# A helical minibinder against a plasmid stabilization protein

The surface covered by this binder combines a helical face, an adjoining loop and parts of two strands. It belongs to a plasmid stabilization system protein from Enterobacterales, and the 74-residue minibinder meets it mainly with its second and third helices.

Target sequence: MTATVRWERQAIADREDIYRYLYLNAGLEVANATDDKFAAAVALLETTPEAGVSIGKSGERRKLVLARLPFILVYALKRHSGDVHILRLLHTARDVSARYRSR

Starting binder: SKEELKKELRKLIKDFKKFLKEKKKTADPFSKYIIDSFLEYLNNVEKYIDDMDEDELKEQYNDIKTFYEGFKKQ

Computed backbone of the complex, before any changes:
């Protein structure tokens, strides 16, 4: 069984902001290649919803650091349904405090 | 060779970091945030170059080159 992955409104906006920024500052090829990697991360979470590391007390919220990209997916894993809700798509610099605390 | 790939990757990273630092000087707050994320990504890659095999080095080089060439053209 695979998990259903849904993008919350804020995460959709994050993804659109990243695409537009990269398109304007690095061109169509970079924007598309980066967005394809976001789609690949969704496919990973559909088969392996616990791939990210747990953050917070309940274990419901997780983060997945994306390989070879400066981005993190923050998502909730719904234990009752097994569904994944992508909450935010952030740049690694925005998560700097968590990185420094964990290292 | 593997050592040639490491040397080429280090040079590419050095050049890209220099480019990003220059862009950062005149960047607005949102752009500074994005540039900082790429700088941290590049620093992290540099940290692990000696741990990469030849295929990883090639893939990492191609990814970074694509980013750098894209930013330079825009």
């Amino acid at each position: 069984m695979t998990a259903t992955v849904r993008w919350e409104r804020q995460a959709i906006a994050d993804r659109e902001d990243i695409y537009r920024y990269l398109y304007l500052n690095a061109g169509l090829e970079v924007a598309n290649a980066t967005d394809d990697k976001f789609a690949a991360a969704v496919a990973l979470l559909e088969t392996t919803p616990e791939a990210g590391v747990s953050i917070g007390k309940s274990g419901e919220r997780r983060k997945l650091v994306l390989a070879r990209l400066p981005f993190i997916l923050v998502y909730a894993l719904k234990r009752h349904s097994g569904d994944v809700h992508i909450l935010r798509l952030l740049h690694t610099a925005r998560d700097v405090s968590a990185r420094y605390r964990s290292r | 060779s593997k050592e040639e790939l490491k040397k080429e990757l280090r040079k590419l990273i050095k050049d890209f970091k220099k480019f990003l630092k220059e862009k950062k000087k005149t960047a607005d707050p949102f752009s500074k945030y994005i540039i900082d994320s790429f700088l941290e990504y590049l620093n992290n890659v540099e940290k692990y170059i000696d741990d990469m095999d030849e295929d990883e080095l090639k893939e990492q080089y191609n990814d970074i080159k694509t980013f750098y060439e894209g930013f330079k053209k825009q």

At the outset, binder helix 2 lies against target Y21, L22, H91 and the R68–P70 loop. Helix 3 reaches target Y21, N25, A26, V30 and L69, and forms salt bridges with K37 and R68. Both chains have an F71.

All structures and mutational effects here are inferred from computer predictions, and none is measured. Each trial mutates the template, meaning the best binder so far.

## Trial 1: D36F and F71W

For the D36F/F71W variant, predicted affinity declines sharply. In the template, binder D36 only grazes target A93, while binder F71 rests on target Y21, N25 and A26. The variant has no reliable pose, so neither aromatic substitution can be singled out.

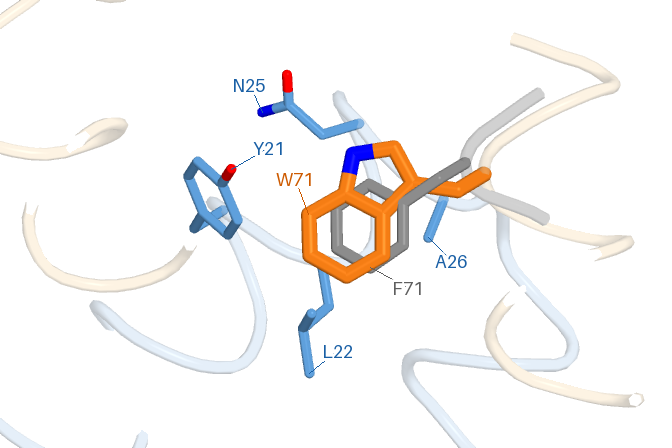
Binder F71W beside target Y21, L22, N25 and A26, with the old side chain gray, the new one orange and target residues blue. The close-ups each come from a single predicted structure, whose polar contacts are dashed; the text counts only contacts that most of the models share.

## Trial 2: I34F

The short version for I34F: likely no change in predicted binding. Isoleucine and phenylalanine both pack against target Y21 and H91. The ring appears to fit but finds no new partner, and the template keeps I34.

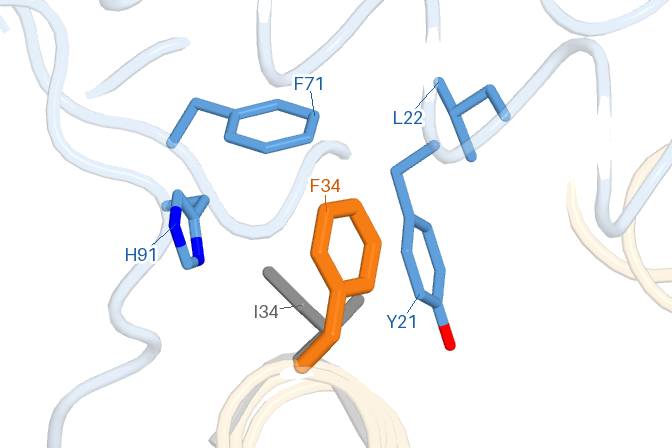
Binder I34F with target Y21, L22, F71 and H91.

## Trial 3: I34Y and E40D

Swapped into the template, I34Y and E40D boost predicted binding, and both are carried forward. Binder residue 34 keeps target Y21 but trades H91 for I18, a nonpolar partner suited to a ring. At the periphery, binder E40 brushes target A93 and V96, and the shorter aspartate only A93. Either mutation could contribute to the gain.

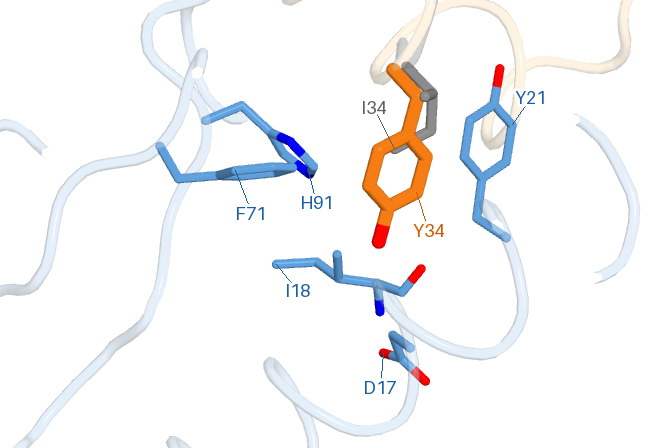
Binder I34Y with target D17, I18, Y21, F71 and H91.

## Trial 4: Y34F

For the Y34F variant, modelled affinity holds steady. Without its hydroxyl, the ring leaves target I18 and lies against Y21, L22, F71 and H91. Binder S31 gains target Y21, while binder F30 and F38 lose D17 and L22, respectively. The hydroxyl seems dispensable in this setting, although the template retains Y34.

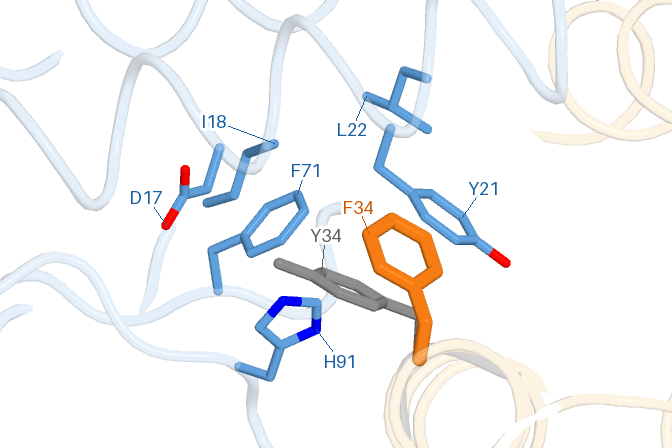
Binder Y34F with target D17, I18, Y21, L22, F71 and H91.

## Trial 5: S37M and F71Y

The short version for S37M with F71Y: much worse binding is predicted. Methionine still touches target H91 but gives up serine's hydrogen bond to the P70 backbone. Binder Y71 preserves the phenylalanine's packing and adds a hydrogen bond to target Y21, and another forms between binder D51 and target R103. The contacts do not explain so large a decline, though methionine may be too bulky here.

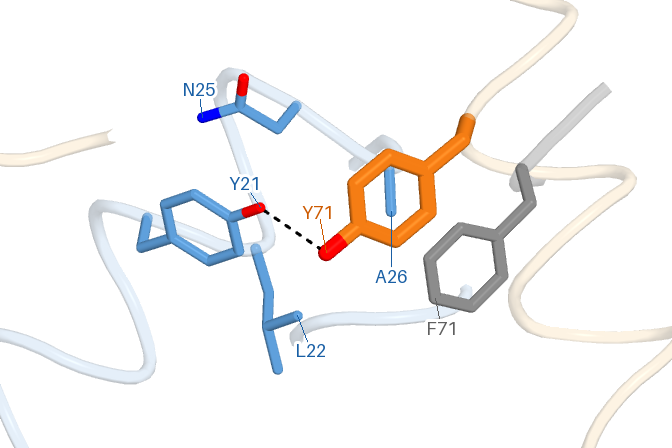
Binder F71Y with target Y21, L22, N25 and A26.

## Trial 6: F38V

Placed in the template, F38V severely impairs predicted binding. Binder F38 spans target L22 and P70, linking the helix and the loop, and with valine no dependable pose emerges. The short, branched side chain probably cannot fill that nonpolar space.

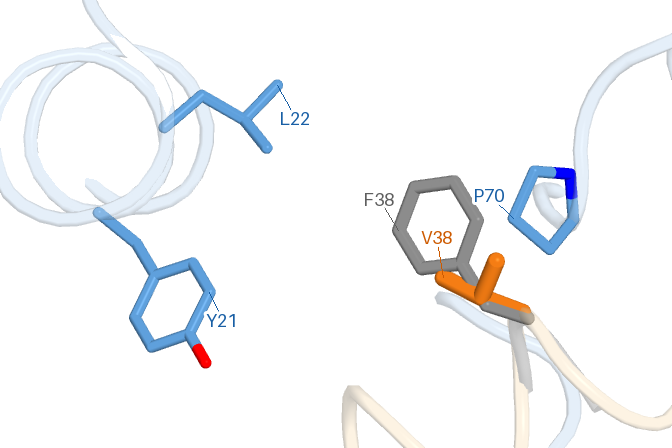
Binder F38V with target Y21, L22 and P70.

## Trial 7: P29A and Q60V

For the P29A/Q60V variant, computed affinity declines. Binder residue 29 has no lasting target contact in either form, and residue 60 packs on target R68 in both, so the contacts leave the loss unexplained. Valine may be a poorer neighbor for arginine, or removing proline may alter the start of helix 2.

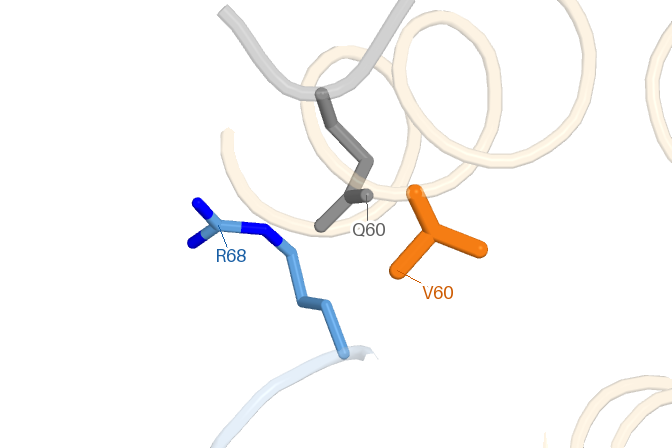
Binder Q60V with target R68.

## Trial 8: S37A

The short version for S37A: better binding is expected, and alanine joins the template. Residue 37 loses its hydrogen bond to the target P70 backbone but stays against H91, while binder F30 gains target R20. Alanine's small size and preference for helices plausibly outweigh the bond. This suggests that losing the same bond was not what hurt trial 5.

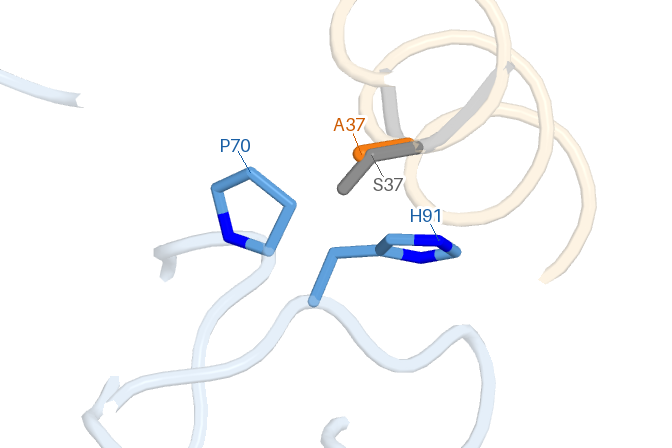
Binder S37A with target P70 and H91, the old binder laid onto the new pose.

## Trial 9: S31M and N44M

Introduced together, S31M and N44M greatly weaken predicted binding. In the template, binder S31 skims target Y21 and N25, and binder N44 hydrogen-bonds to the backbone of target A93. Methionine would add bulk at the first site and could not reproduce the bond at the second. With no trustworthy pose, both explanations remain open.

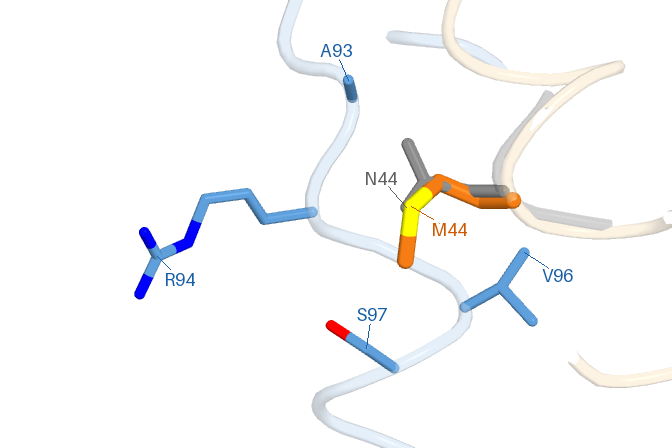
Binder N44M with target A93, R94, V96 and S97, the variant laid onto the earlier design's pose.

## Trial 10: F30W and F67W

For the F30W/F67W variant, predicted affinity improves, and it becomes the template. Binder W30 keeps target D17, R20 and Y21, extends to L24 and hydrogen-bonds to D17, as an indole NH can and a phenyl ring cannot. Binder W67 keeps target V30 and L69 and adds R68 and P70.

Binder Y34 now also hydrogen-bonds to target D17, while binder Y41 loses its bond to the R68 backbone. Both tryptophans cover more surface, but their separate contributions are unknown.

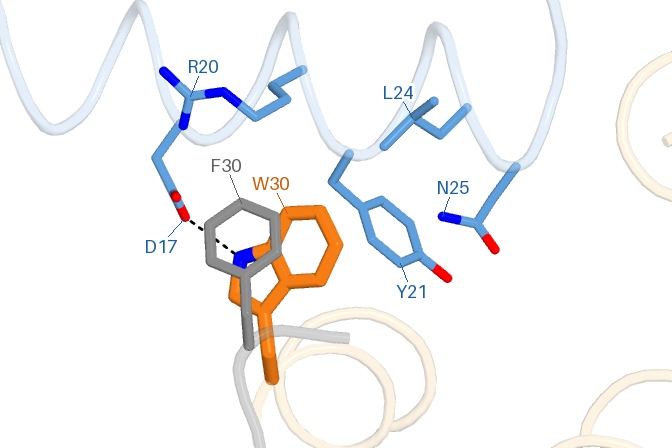
Binder F30W with target D17, R20, Y21, L24 and N25.

## Trial 11: F38M and G70Y

The short version for F38M with G70Y: predicted binding is far weaker. Flexible methionine replaces the ring over target L22 and P70, and tyrosine replaces a glycine that lightly touches target N25, A26 and V30. No credible pose results. Poorer packing at 38, crowding at 70 or both could be responsible.

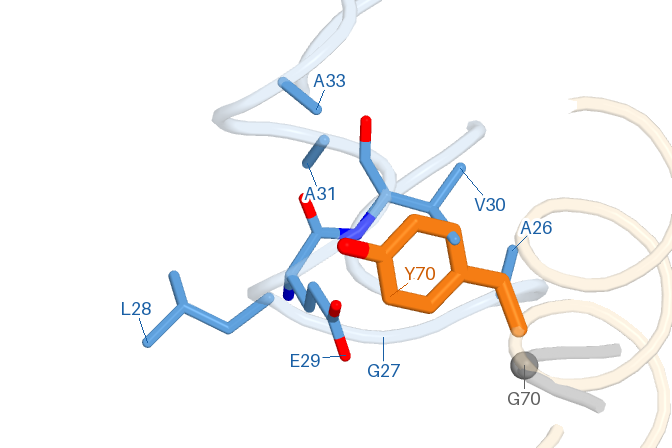
Binder G70Y with target A26, G27, L28, E29, V30, A31 and A33, the variant laid onto the earlier design's pose.

## Trial 12: Y41W and E59Q

Swapped into the template, Y41W and E59Q impair modelled binding. Binder residue 41 keeps target L69 and P70 but exchanges R68 for A93. At binder 59, a salt bridge to R68 becomes a neutral hydrogen bond. Binder F38 gains target Y21, but binder Y33, Y34 and W67 lose target H91, F71 and R68, respectively. A looser hold on the arginine is a plausible cause, and both mutations affect it.

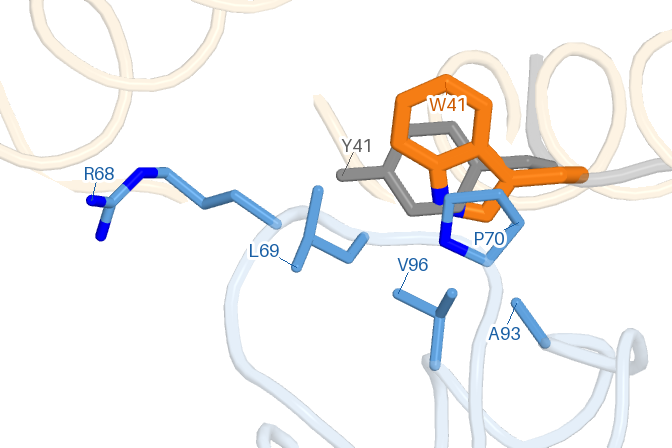
Binder Y41W with target R68, L69, P70, A93 and V96, the old binder laid onto the new pose.

## Trial 13: Y34R and E59D

For the Y34R/E59D variant, predicted affinity falls steeply. Binder Y34 bonds to target D17 and packs on I18, Y21 and F71, whereas arginine finds no stable partner. The shortened acid at binder 59 no longer holds target R68. The pose shifts: binder Y48 meets target Y100, and binder W30 loses its D17 bond and its packing on R20 and L24. Arginine's charge may suit D17, but probably not the nonpolar surroundings.

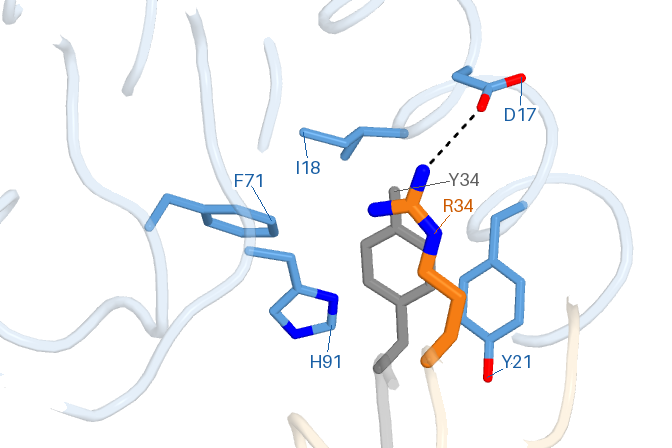
Binder Y34R with target D17, I18, Y21, F71 and H91.

## Trial 14: G70I

The short version for G70I: much poorer binding is expected. The binder adopts a different pose, in which residue 70 leaves target N25, A26 and V30 to pack on A67 and form a backbone hydrogen bond with R68. Glycine's faint contacts probably reflect a close approach with little room for a side chain, which would also fit trial 11.

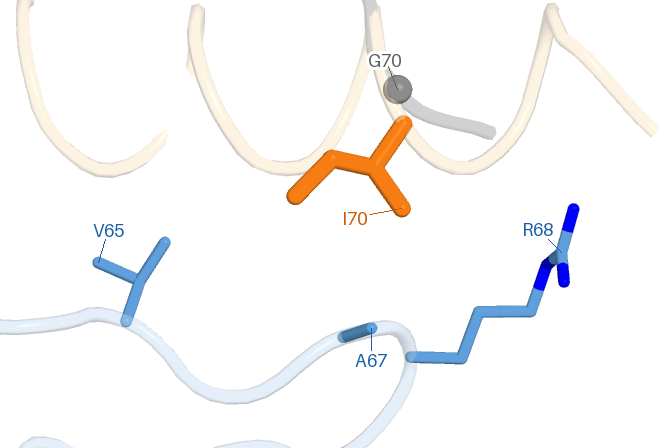
Binder G70I with target V65, A67 and R68, the old binder laid onto the new pose.

## Trial 15: Y34F and Q60H

Placed in the template, Y34F and Q60H sharply reduce computed binding. Binder F34 keeps target I18, Y21 and F71 but loses D17, and binder W30 again loses its D17 bond along with R20 and L24. Histidine at 60 stays on target R68 and adds a hydrogen bond to Y100. Y34F was neutral in trial 4, so either the hydroxyl matters more beside W30 or the histidine is costly.

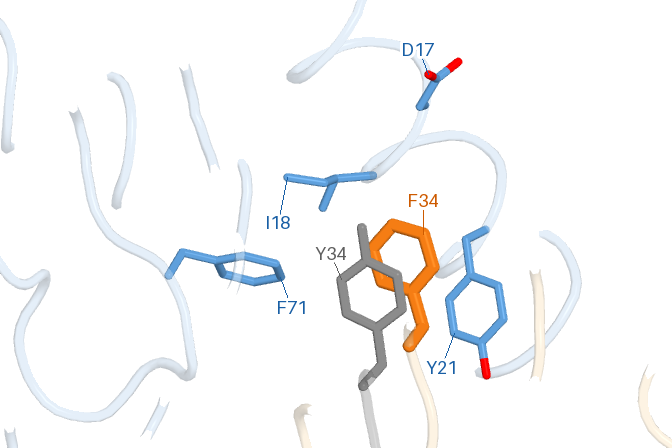
Binder Y34F with target D17, I18, Y21 and F71.

## Trial 16: Y33H

For the Y33H variant, expected affinity holds steady. Tyrosine packs against target H91, which the smaller histidine hardly reaches. That contact appears to contribute little, and the template keeps Y33.

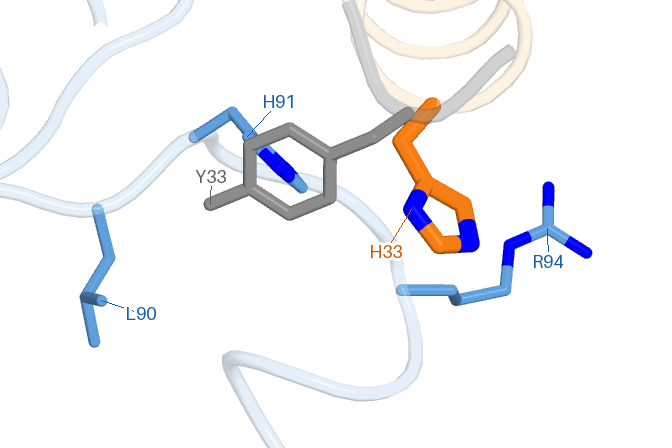
Binder Y33H with target L90, H91 and R94.

## Trial 17: Y34L and D63E

The short version for Y34L with D63E: modelled binding is far worse. Leucine keeps target Y21 and F71 but loses D17 and I18. Binder D63 forms salt bridges with both target K37 and R68, whereas the longer glutamate bridges only to K37 and merely packs on R68. Binder W30 loses the same contacts as in trials 13 and 15. That recurrence suggests Y34 helps position W30, although each of these trials includes a second mutation.

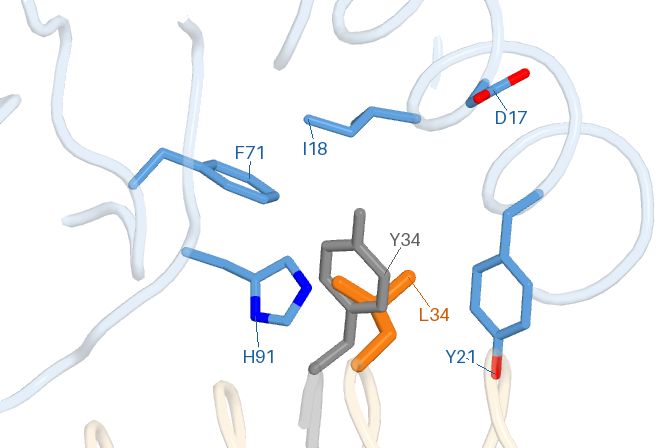
Binder Y34L with target D17, I18, Y21, F71 and H91.

## The resulting design

The best design is the template from trial 10, carrying F30W, I34Y, S37A, E40D and F67W. It is predicted to bind far better than the starting binder, with a confidently modelled interface.

Final binder: SKEELKKELRKLIKDFKKFLKEKKKTADPWSKYYIDAFLDYLNNVEKYIDDMDEDELKEQYNDIKTWYEGFKKQ

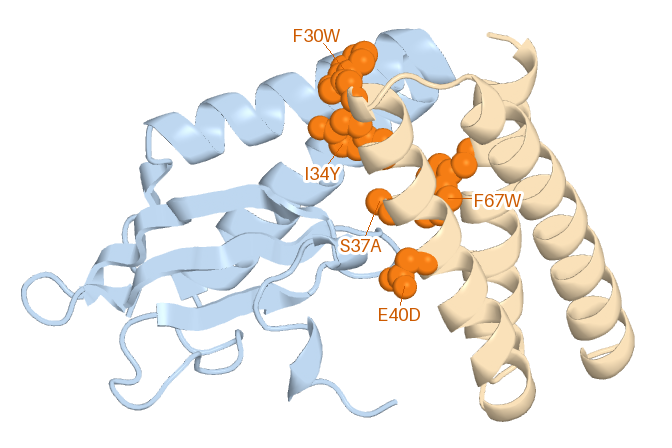
The final complex, with the target pale blue, the binder pale orange and side chains that differ from the start as orange spheres.

## What this target wants

The predictions favor an aromatic face with well-placed hydrogen-bond donors. Binder W30 and Y34 share target D17 and pack around Y21. Binder F38 spans target L22 and P70, binder Y41 and W67 cover the R68–P70 loop, and binder F71 rests on target Y21, N25 and A26. Binder 33 is more forgiving, accepting tyrosine or histidine.

Between the rings, the models prefer small residues: alanine at binder 37, against target P70 and H91, and glycine at binder 70. Target K37 and R68 are best met, among the variants tried, by binder E59 and D63, with Q60 alongside.

The clearest things to avoid are a small side chain at binder 38 and a bulky one at 70. Paired mutations also caution against replacing Y34 once W30 is present, enlarging residues 37, 41 or 71, and changing the charge or length of the acids at 59 and 63.